Nanobody variants against a ChrR-like cupin domain protein

The target was a ChrR-like cupin domain-containing protein from Actinomycetota.

Target sequence: MIPSLEGWEIGRAQGIDWSPWGQEGNARAKVIGSADGYFVALVEADAGYRGTPHEHKYAEFFYLLAGQIRNQGQVLAAGDGYAAAAGSTHEDFEALTPSTYLSIFKI

Starting nanobody, numbered sequentially along the chain: QLQLVESGGGLVQAGGSLRLSCTASGSSILMGWFRQGPGKEREFVASIFSNGRSTYYVDSVKGRFTISRDNAKNTLYLQMNSLKSEDTAVYYCAAGNPDRSEEDFHWGKGTRVTVSS

Backbone model:
């Protein structure tokens, strides 16, 4: 008996093509899946990739799989992550080394 | 510079259907449709990610509109069924990175949809 997948999105990263991420050609991402307006993006960023300052409309979650990033003045290494509440300001995100991470947020 | 060109707008009676298209000059991880009705602010309608499956709709169009994309052609579609007078708006194609504000998205010039009663 195979469990139902109704309401599920299963993303197999090996079968998903990379798409451009950001505006500088120095990052790429795969959307693994989404539910209820949230989605999971696997991001691969070159050193020097910067996020654009913005205010979070919804909560955002992040987990660093490899590399180092600076986020809001805090240097994170593999195994580190964050949660940012709706209404918070995101002013400083930079990949300090080539980095791979999960970003989970709602649009 | 990513360029977006919408087409398919027009005049249609309430209850009718219309299909919008948007051709992009390149690929984008997130594409979507926004609309601006008379005297109103631009509002989100629907979005789709480059995997072609991860979609999101504003509640007022859920079940009536279907977003899709053809990545080989860099083309985004919006199938609009069961149209209502409140769907009257200029519809804009947008493409961008979801971690940025929508002002930073690439925007088309829009295509007008008028739904007559």

Every structure and binding outcome here was a computed prediction, not a measurement.

Step 1. Binder aspartate 99, which lay against target Phe105, was changed to alanine. Our calculations indicated that the replacement was neutral toward complex formation, and the starting design remained the parent. Ala99 touched target Trp21 and Phe105 while binder Pro98 lost Trp21, possibly an even trade.

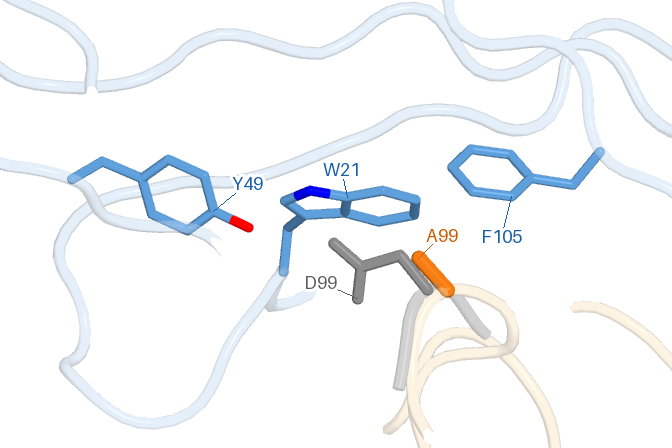
Aspartate 99 to alanine, with the old side chain gray, the new one orange, and target Trp21, Tyr49 and Phe105 blue. Dashes in these pictures mark polar contacts in a single prediction; only those that persist from model to model count as bonds in the text.

Step 2. Binder asparagine 51 went to valine and aspartate 99 to asparagine. Asn51 had touched target Val31 and hydrogen-bonded to its backbone; Asp99 had touched target Phe105. Honestly, the modelled mutant looked like a setback. It had no reliable pose. Valine's side chain cannot make that hydrogen bond, a plausible but unisolated cause.

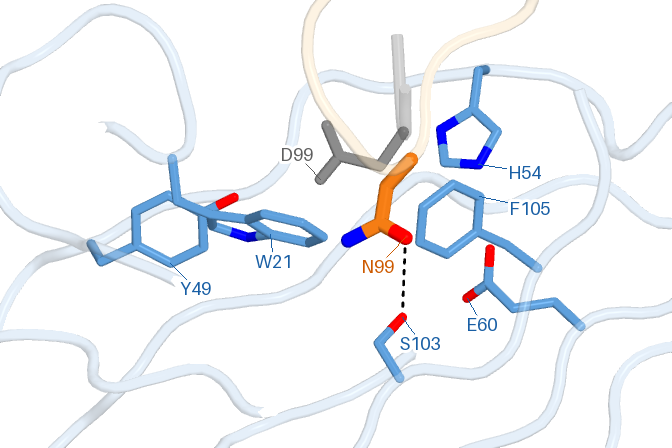
Aspartate 99 to asparagine, near target Trp21, Tyr49 and Phe105.

Step 3. Binder serine 47, which grazed target Ile107, became asparagine. The prediction against the target: no real change from the parent, which was retained. Asn47 remained just as peripheral, although binder Pro98 gained contact with Ile107.

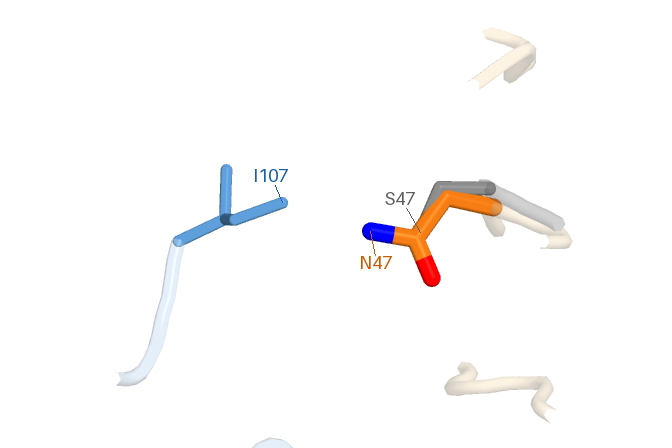
Serine 47 to asparagine, beside target Ile107.

Step 4. Binder isoleucine 29, nestled among target Ser19, Trp21, Ala29 and Val31, was changed to tyrosine. The variant was predicted to bind less strongly than the parent. It could not be placed with confidence; the ring may have been too large for this site.

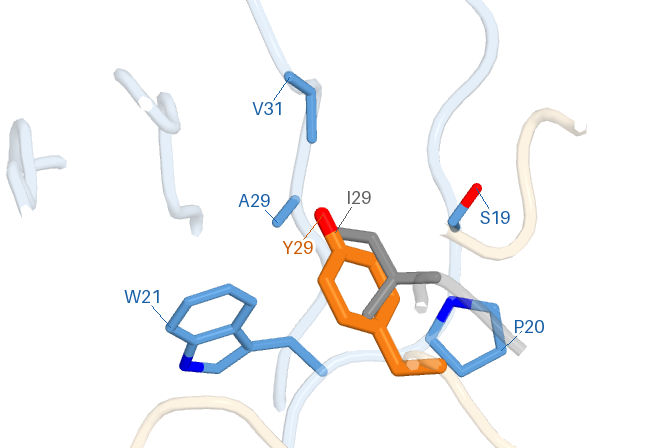
Isoleucine 29 to tyrosine, among target Ser19, Trp21, Ala29 and Val31.

Step 5. Binder isoleucine 29, in that same site, went to leucine, and aspartate 104, which brushed target Gln23, to valine. With both adopted, the binder was expected to bind more tightly, and it became the parent. The pose shifted: Leu29 kept target Ser19, Trp21 and Val31, Val104 had no stable partner, and binder Asp99 reached target Gly22 and Tyr49. Neither replacement could be credited alone.

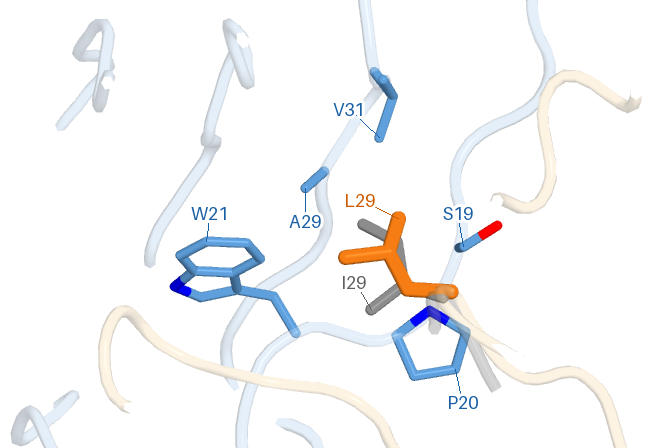
Isoleucine 29 to leucine, with target Ser19, Trp21 and Val31.

Step 6. Binder aspartate 99 went to serine, arginine 100 to leucine and phenylalanine 105 to leucine. Asp99 had contacted target Trp21, Gly22 and Tyr49. Arg100 had met target His54, His90 and Phe93 and formed a salt bridge with Glu60, while binder Phe105 had no lasting contact. Our calculations indicated that the set disfavored complex formation. No dependable pose emerged, perhaps partly because leucine cannot pair with a carboxylate.

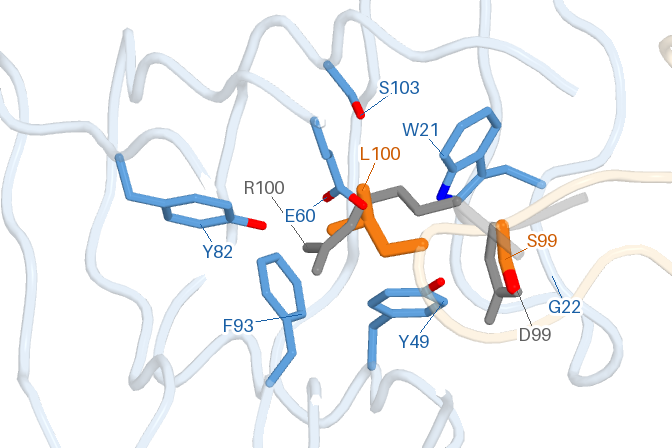
Arginine 100 to leucine and aspartate 99 to serine, near target Trp21, Tyr49 and Glu60.

Step 7. Binder serine 27 went to alanine, serine 28 to phenylalanine and serine 54 to asparagine. The first two had skimmed target Pro20 and Ser19, respectively; Ser54 had hydrogen-bonded to target Glu9 and Ser34. Frankly, the modelled mutant looked like a long step backward. Its placement was uncertain, though Ser54, the most engaged of the three, seemed the likeliest loss.

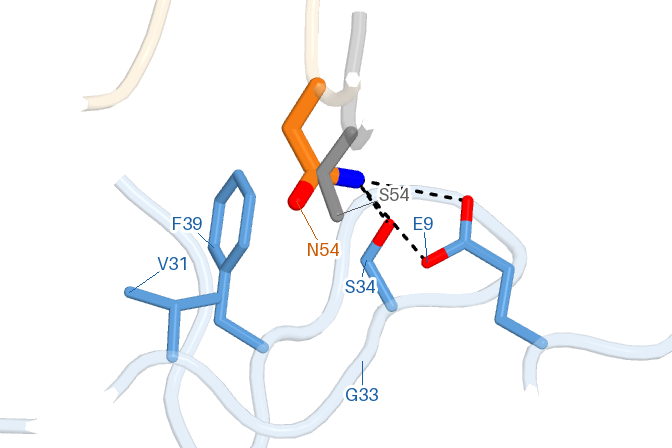
Serine 54 to asparagine, near target Glu9, Ser34 and Phe39.

Step 8. Binder leucine 30 went to phenylalanine, proline 98 to aspartate and serine 101 to asparagine. All had made only glancing target contacts: Leu30 with Ile107, Pro98 with Trp21 and Gly22, and Ser101 with His54 and Phe105. The computed result: an improvement on the parent, carried forward. Phe30 pressed against target Ile107 and Asn101 against target His54, while Asp98 met target Trp21 and Gly22 and hydrogen-bonded to Tyr49. Binder Tyr56 also gained target Asp36, Gly37 and Lys106. Together, these firmer contacts probably explained the gain.

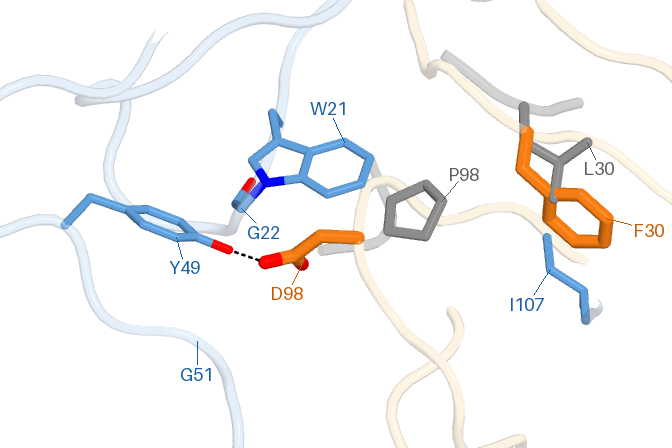
Proline 98 to aspartate and leucine 30 to phenylalanine, with target Trp21, Tyr49 and Ile107.

Step 9. Binder aspartate 99, now hydrogen-bonded to target Gln23, was changed to serine. The variant was predicted to bind about as strongly as the parent and was set aside. Ser99 touched target Ile107 instead, and gains and losses elsewhere apparently cancelled.

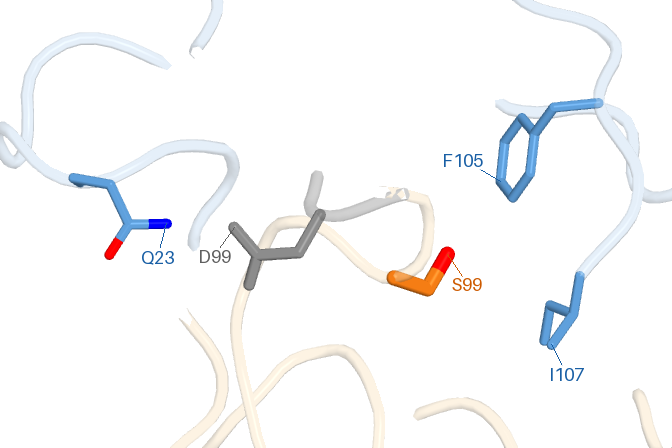
Aspartate 99 to serine, with target Gln23, Phe105 and Ile107.

Step 10. Binder phenylalanine 49 went to proline and serine 54 to arginine. Phe49 had covered target Val31, Phe39 and Ile107; Ser54 had hydrogen-bonded to target Glu9. With these replacements, the binder was expected to bind far more loosely. In a shifted pose, Pro49 kept only Phe39, and Arg54 lay against target Gly7, Glu9 and Ser34 without the hydrogen bond. Lost hydrophobic cover and added bulk may both have hurt.

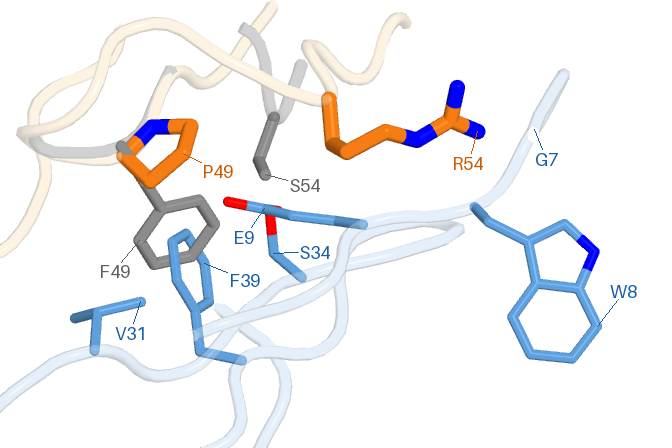
Serine 54 to arginine and phenylalanine 49 to proline, with the old binder overlaid on the new pose near target Glu9, Val31 and Phe39.

Step 11. Binder aspartate 99, the partner of target Gln23, was changed to proline. Our calculations indicated that this favored complex formation, making it the parent. Pro99 sat against target Trp21, Phe105 and Ile107. Binder Phe44 gained target Ile107 and binder Phe49 gained target Phe105, but serine had done that too. The advantage therefore probably came from proline's nonpolar ring or a stiffer loop.

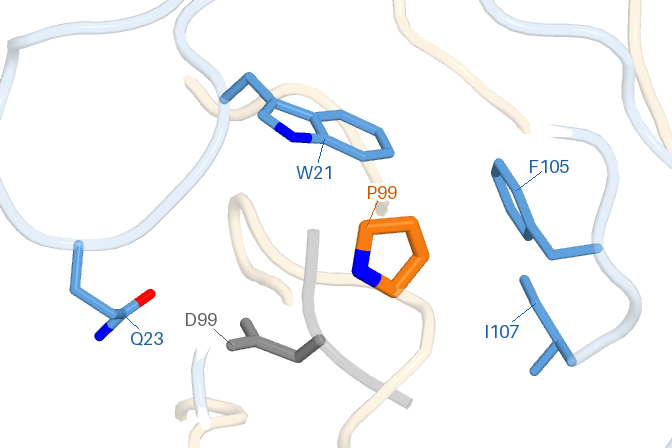
Aspartate 99 to proline, with target Trp21, Gln23, Phe105 and Ile107.

Step 12. Binder serine 54, which hydrogen-bonded to target Glu9 and touched Phe39, was changed to asparagine alone. Honestly, the prediction looked like a major setback. Asn54 kept the Glu9 bond and met target Val31, but binder Asn51 lost its hydrogen bond to the Val31 backbone. Even modest extra bulk seemed to disturb this neighbour.

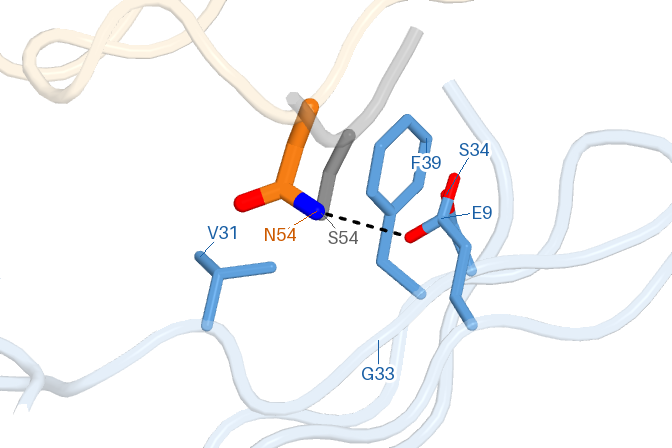
Serine 54 to asparagine, with target Glu9, Val31 and Phe39.

Step 13. Binder phenylalanine 49 went to leucine, tyrosine 56 to isoleucine and aspartate 98 to glutamine. On the target, Phe49 had touched Val31, Phe39, Phe105 and Ile107; Tyr56 had touched Asp36, Gly37, Phe39 and Lys106; and Asp98 had hydrogen-bonded to Thr52. The computed result: a large regression from the parent. Leu49 lost Phe105, Ile56 reached only Ile107, and Gln98 moved to target Trp21, Gly22 and Tyr49. Binder Asn51 again lost its backbone partner. Removing two aromatic rings was a plausible cause, though not isolated.

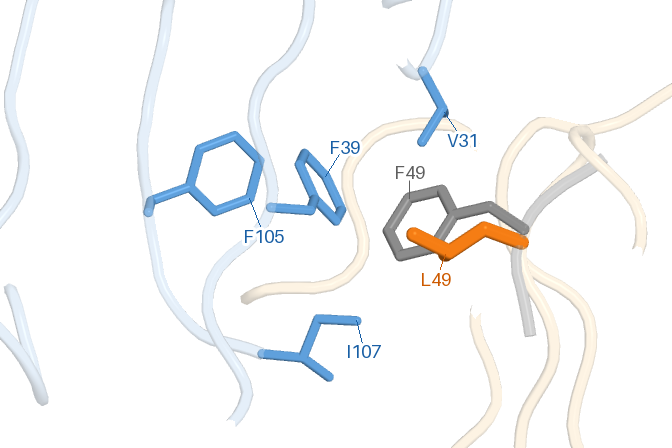
Phenylalanine 49 to leucine, among target Val31, Phe39, Phe105 and Ile107.

Step 14. Binder serine 54, against target Glu9 and Phe39, went to phenylalanine, and valine 104, against target Gln23, to glycine. The variant was predicted to bind far less strongly than the parent. Phe54 spread over the target strand from Val31 to Ser34, while Gly104 scarcely reached Gln23. The added packing apparently could not repay the lost hydrogen bonds to target Glu9 and, from binder Asn51, to Val31.

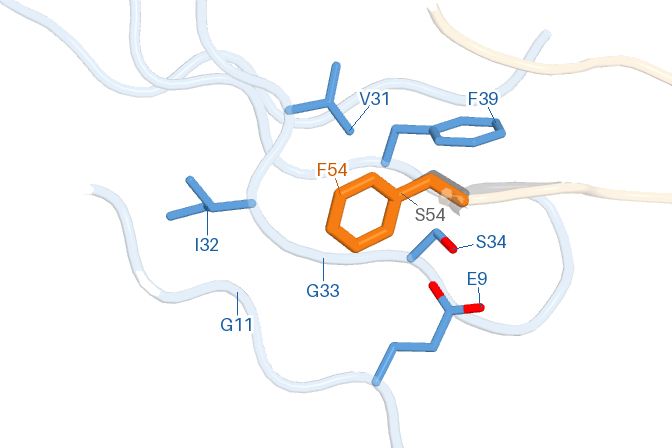
Serine 54 to phenylalanine, with target Glu9, Val31, Ser34 and Phe39.

Step 15. Binder threonine 55 went to tyrosine, tyrosine 56 to histidine and asparagine 97 to valine. Thr55 had grazed target Ser34 and Phe39, and Tyr56 had covered target Asp36, Gly37, Phe39 and Lys106. Asn97 had touched target Pro20 and bonded backbone to backbone with Gly22. Once so changed, the binder was expected to bind more loosely. Tyr55 stayed peripheral, and Val97 added target Trp21 and Gln23. His56 hydrogen-bonded to the Gly37 backbone but lost Asp36 and Lys106, possibly the main cost.

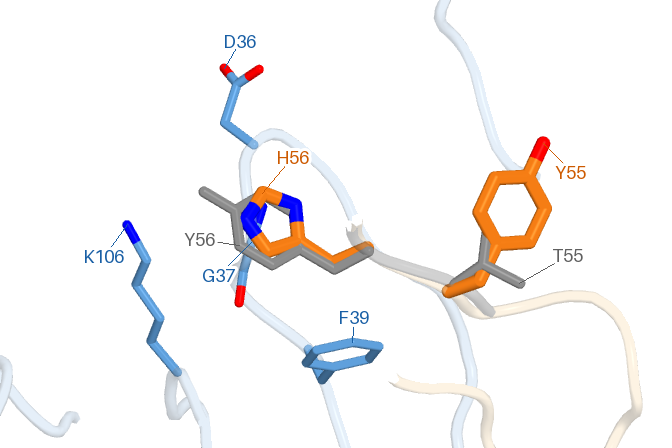
Tyrosine 56 to histidine and threonine 55 to tyrosine, near target Asp36, Gly37, Phe39 and Lys106.

Step 16. Binder asparagine 97, beside target Pro20 and Gly22, was changed to histidine. Our calculations indicated a neutral effect on complex formation, so the parent stood. His97 added target Trp21 and kept the Gly22 bond, whose reliance on backbone atoms may explain the tolerance.

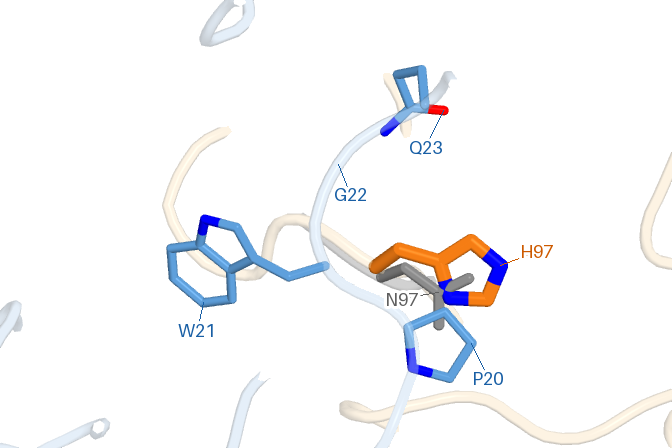
Asparagine 97 to histidine, with target Pro20, Trp21 and Gly22.

Step 17. Binder valine 104, resting on target Gln23, was changed to threonine. In the model, the mutant looked like a wash, and valine stayed. Thr104 touched target Gln23 and Thr52; its similar branched shape presumably served equally well.

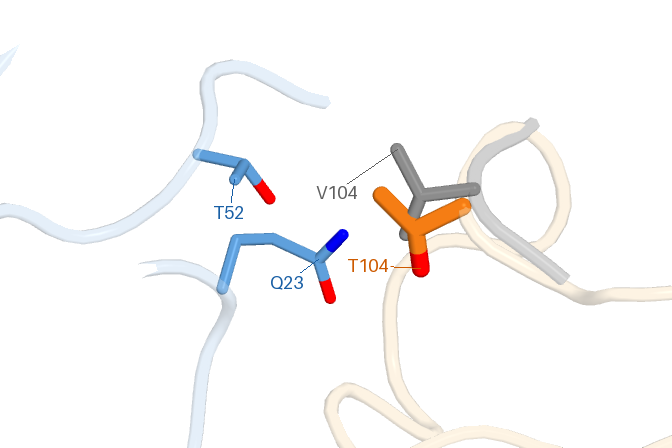
Valine 104 to threonine, with target Gln23 and Thr52.

Step 18. Binder leucine 29, touching target Ser19 and Trp21, was returned to isoleucine. The prediction against the target: an improvement, and the new parent. Ile29 also reached target Ala29, suggesting that its branching fitted better. In hindsight, the gain in step 5 may have come from binder Val104, although the surroundings had since changed.

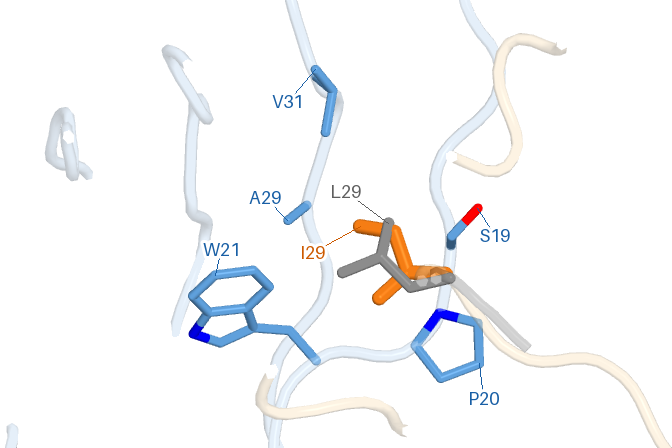
Leucine 29 to isoleucine, with target Ser19, Trp21 and Ala29.

Step 19. Binder asparagine 101 was changed to glycine. It had leaned on target His54 and hydrogen-bonded to target Thr52 and the Pro53 backbone. The variant was predicted to bind less strongly than the parent. Gly101 held no persistent contact, and although binder Arg100 picked up His54, that apparently did not replace the amide's hydrogen bonds.

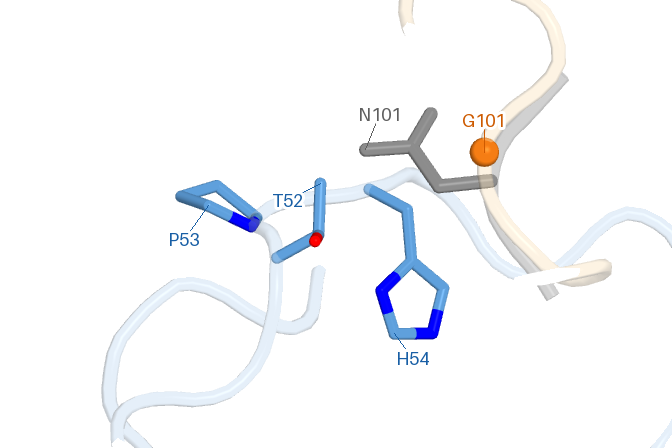
Asparagine 101 to glycine, with target Thr52, Pro53 and His54.

The best design overall came from step 18: QLQLVESGGGLVQAGGSLRLSCTASGSSIFMGWFRQGPGKEREFVASIFSNGRSTYYVDSVKGRFTISRDNAKNTLYLQMNSLKSEDTAVYYCAAGNDPRNEEVFHWGKGTRVTVSS

It differed from the start at Phe30, Asp98, Pro99, Asn101 and Val104, and was predicted to bind far better, with a confidently modelled interface.

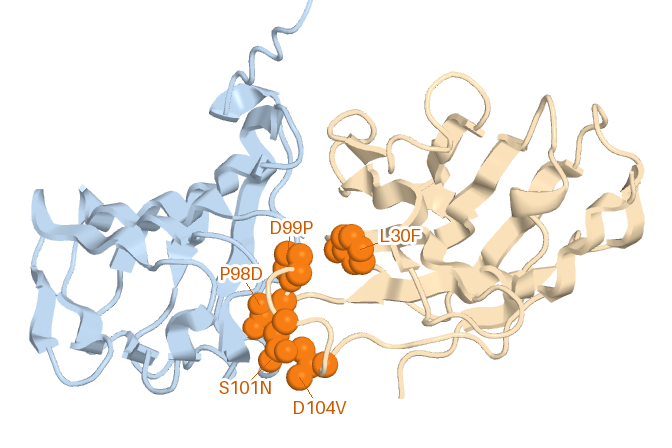
The whole final complex, with the target pale blue, the binder pale orange and side chains differing from the start as orange spheres.

The predictions favored a binder that covered the target's hydrophobic surface: isoleucine at 29 against target Trp21 and Ala29, proline at 99 against target Trp21 and Phe105, and aromatic rings at 30, 49 and 56 around target Phe39 and Ile107. The evidence for those rings came only from combined replacements.

The favored design also had closely fitted polar anchors. A small Ser54 bonded to target Glu9, Asn51 to the target Val31 backbone, and Asp98 and Asn101 to target Thr52, while Arg100 paired with target Glu60. Binder positions 47, 97 and 104 tolerated the single replacements tried. The predictions argued against enlarging Ser54, placing tyrosine at 29 or stripping the side chain from 101, and more tentatively against giving up Phe49, Asn51, Tyr56 or Arg100.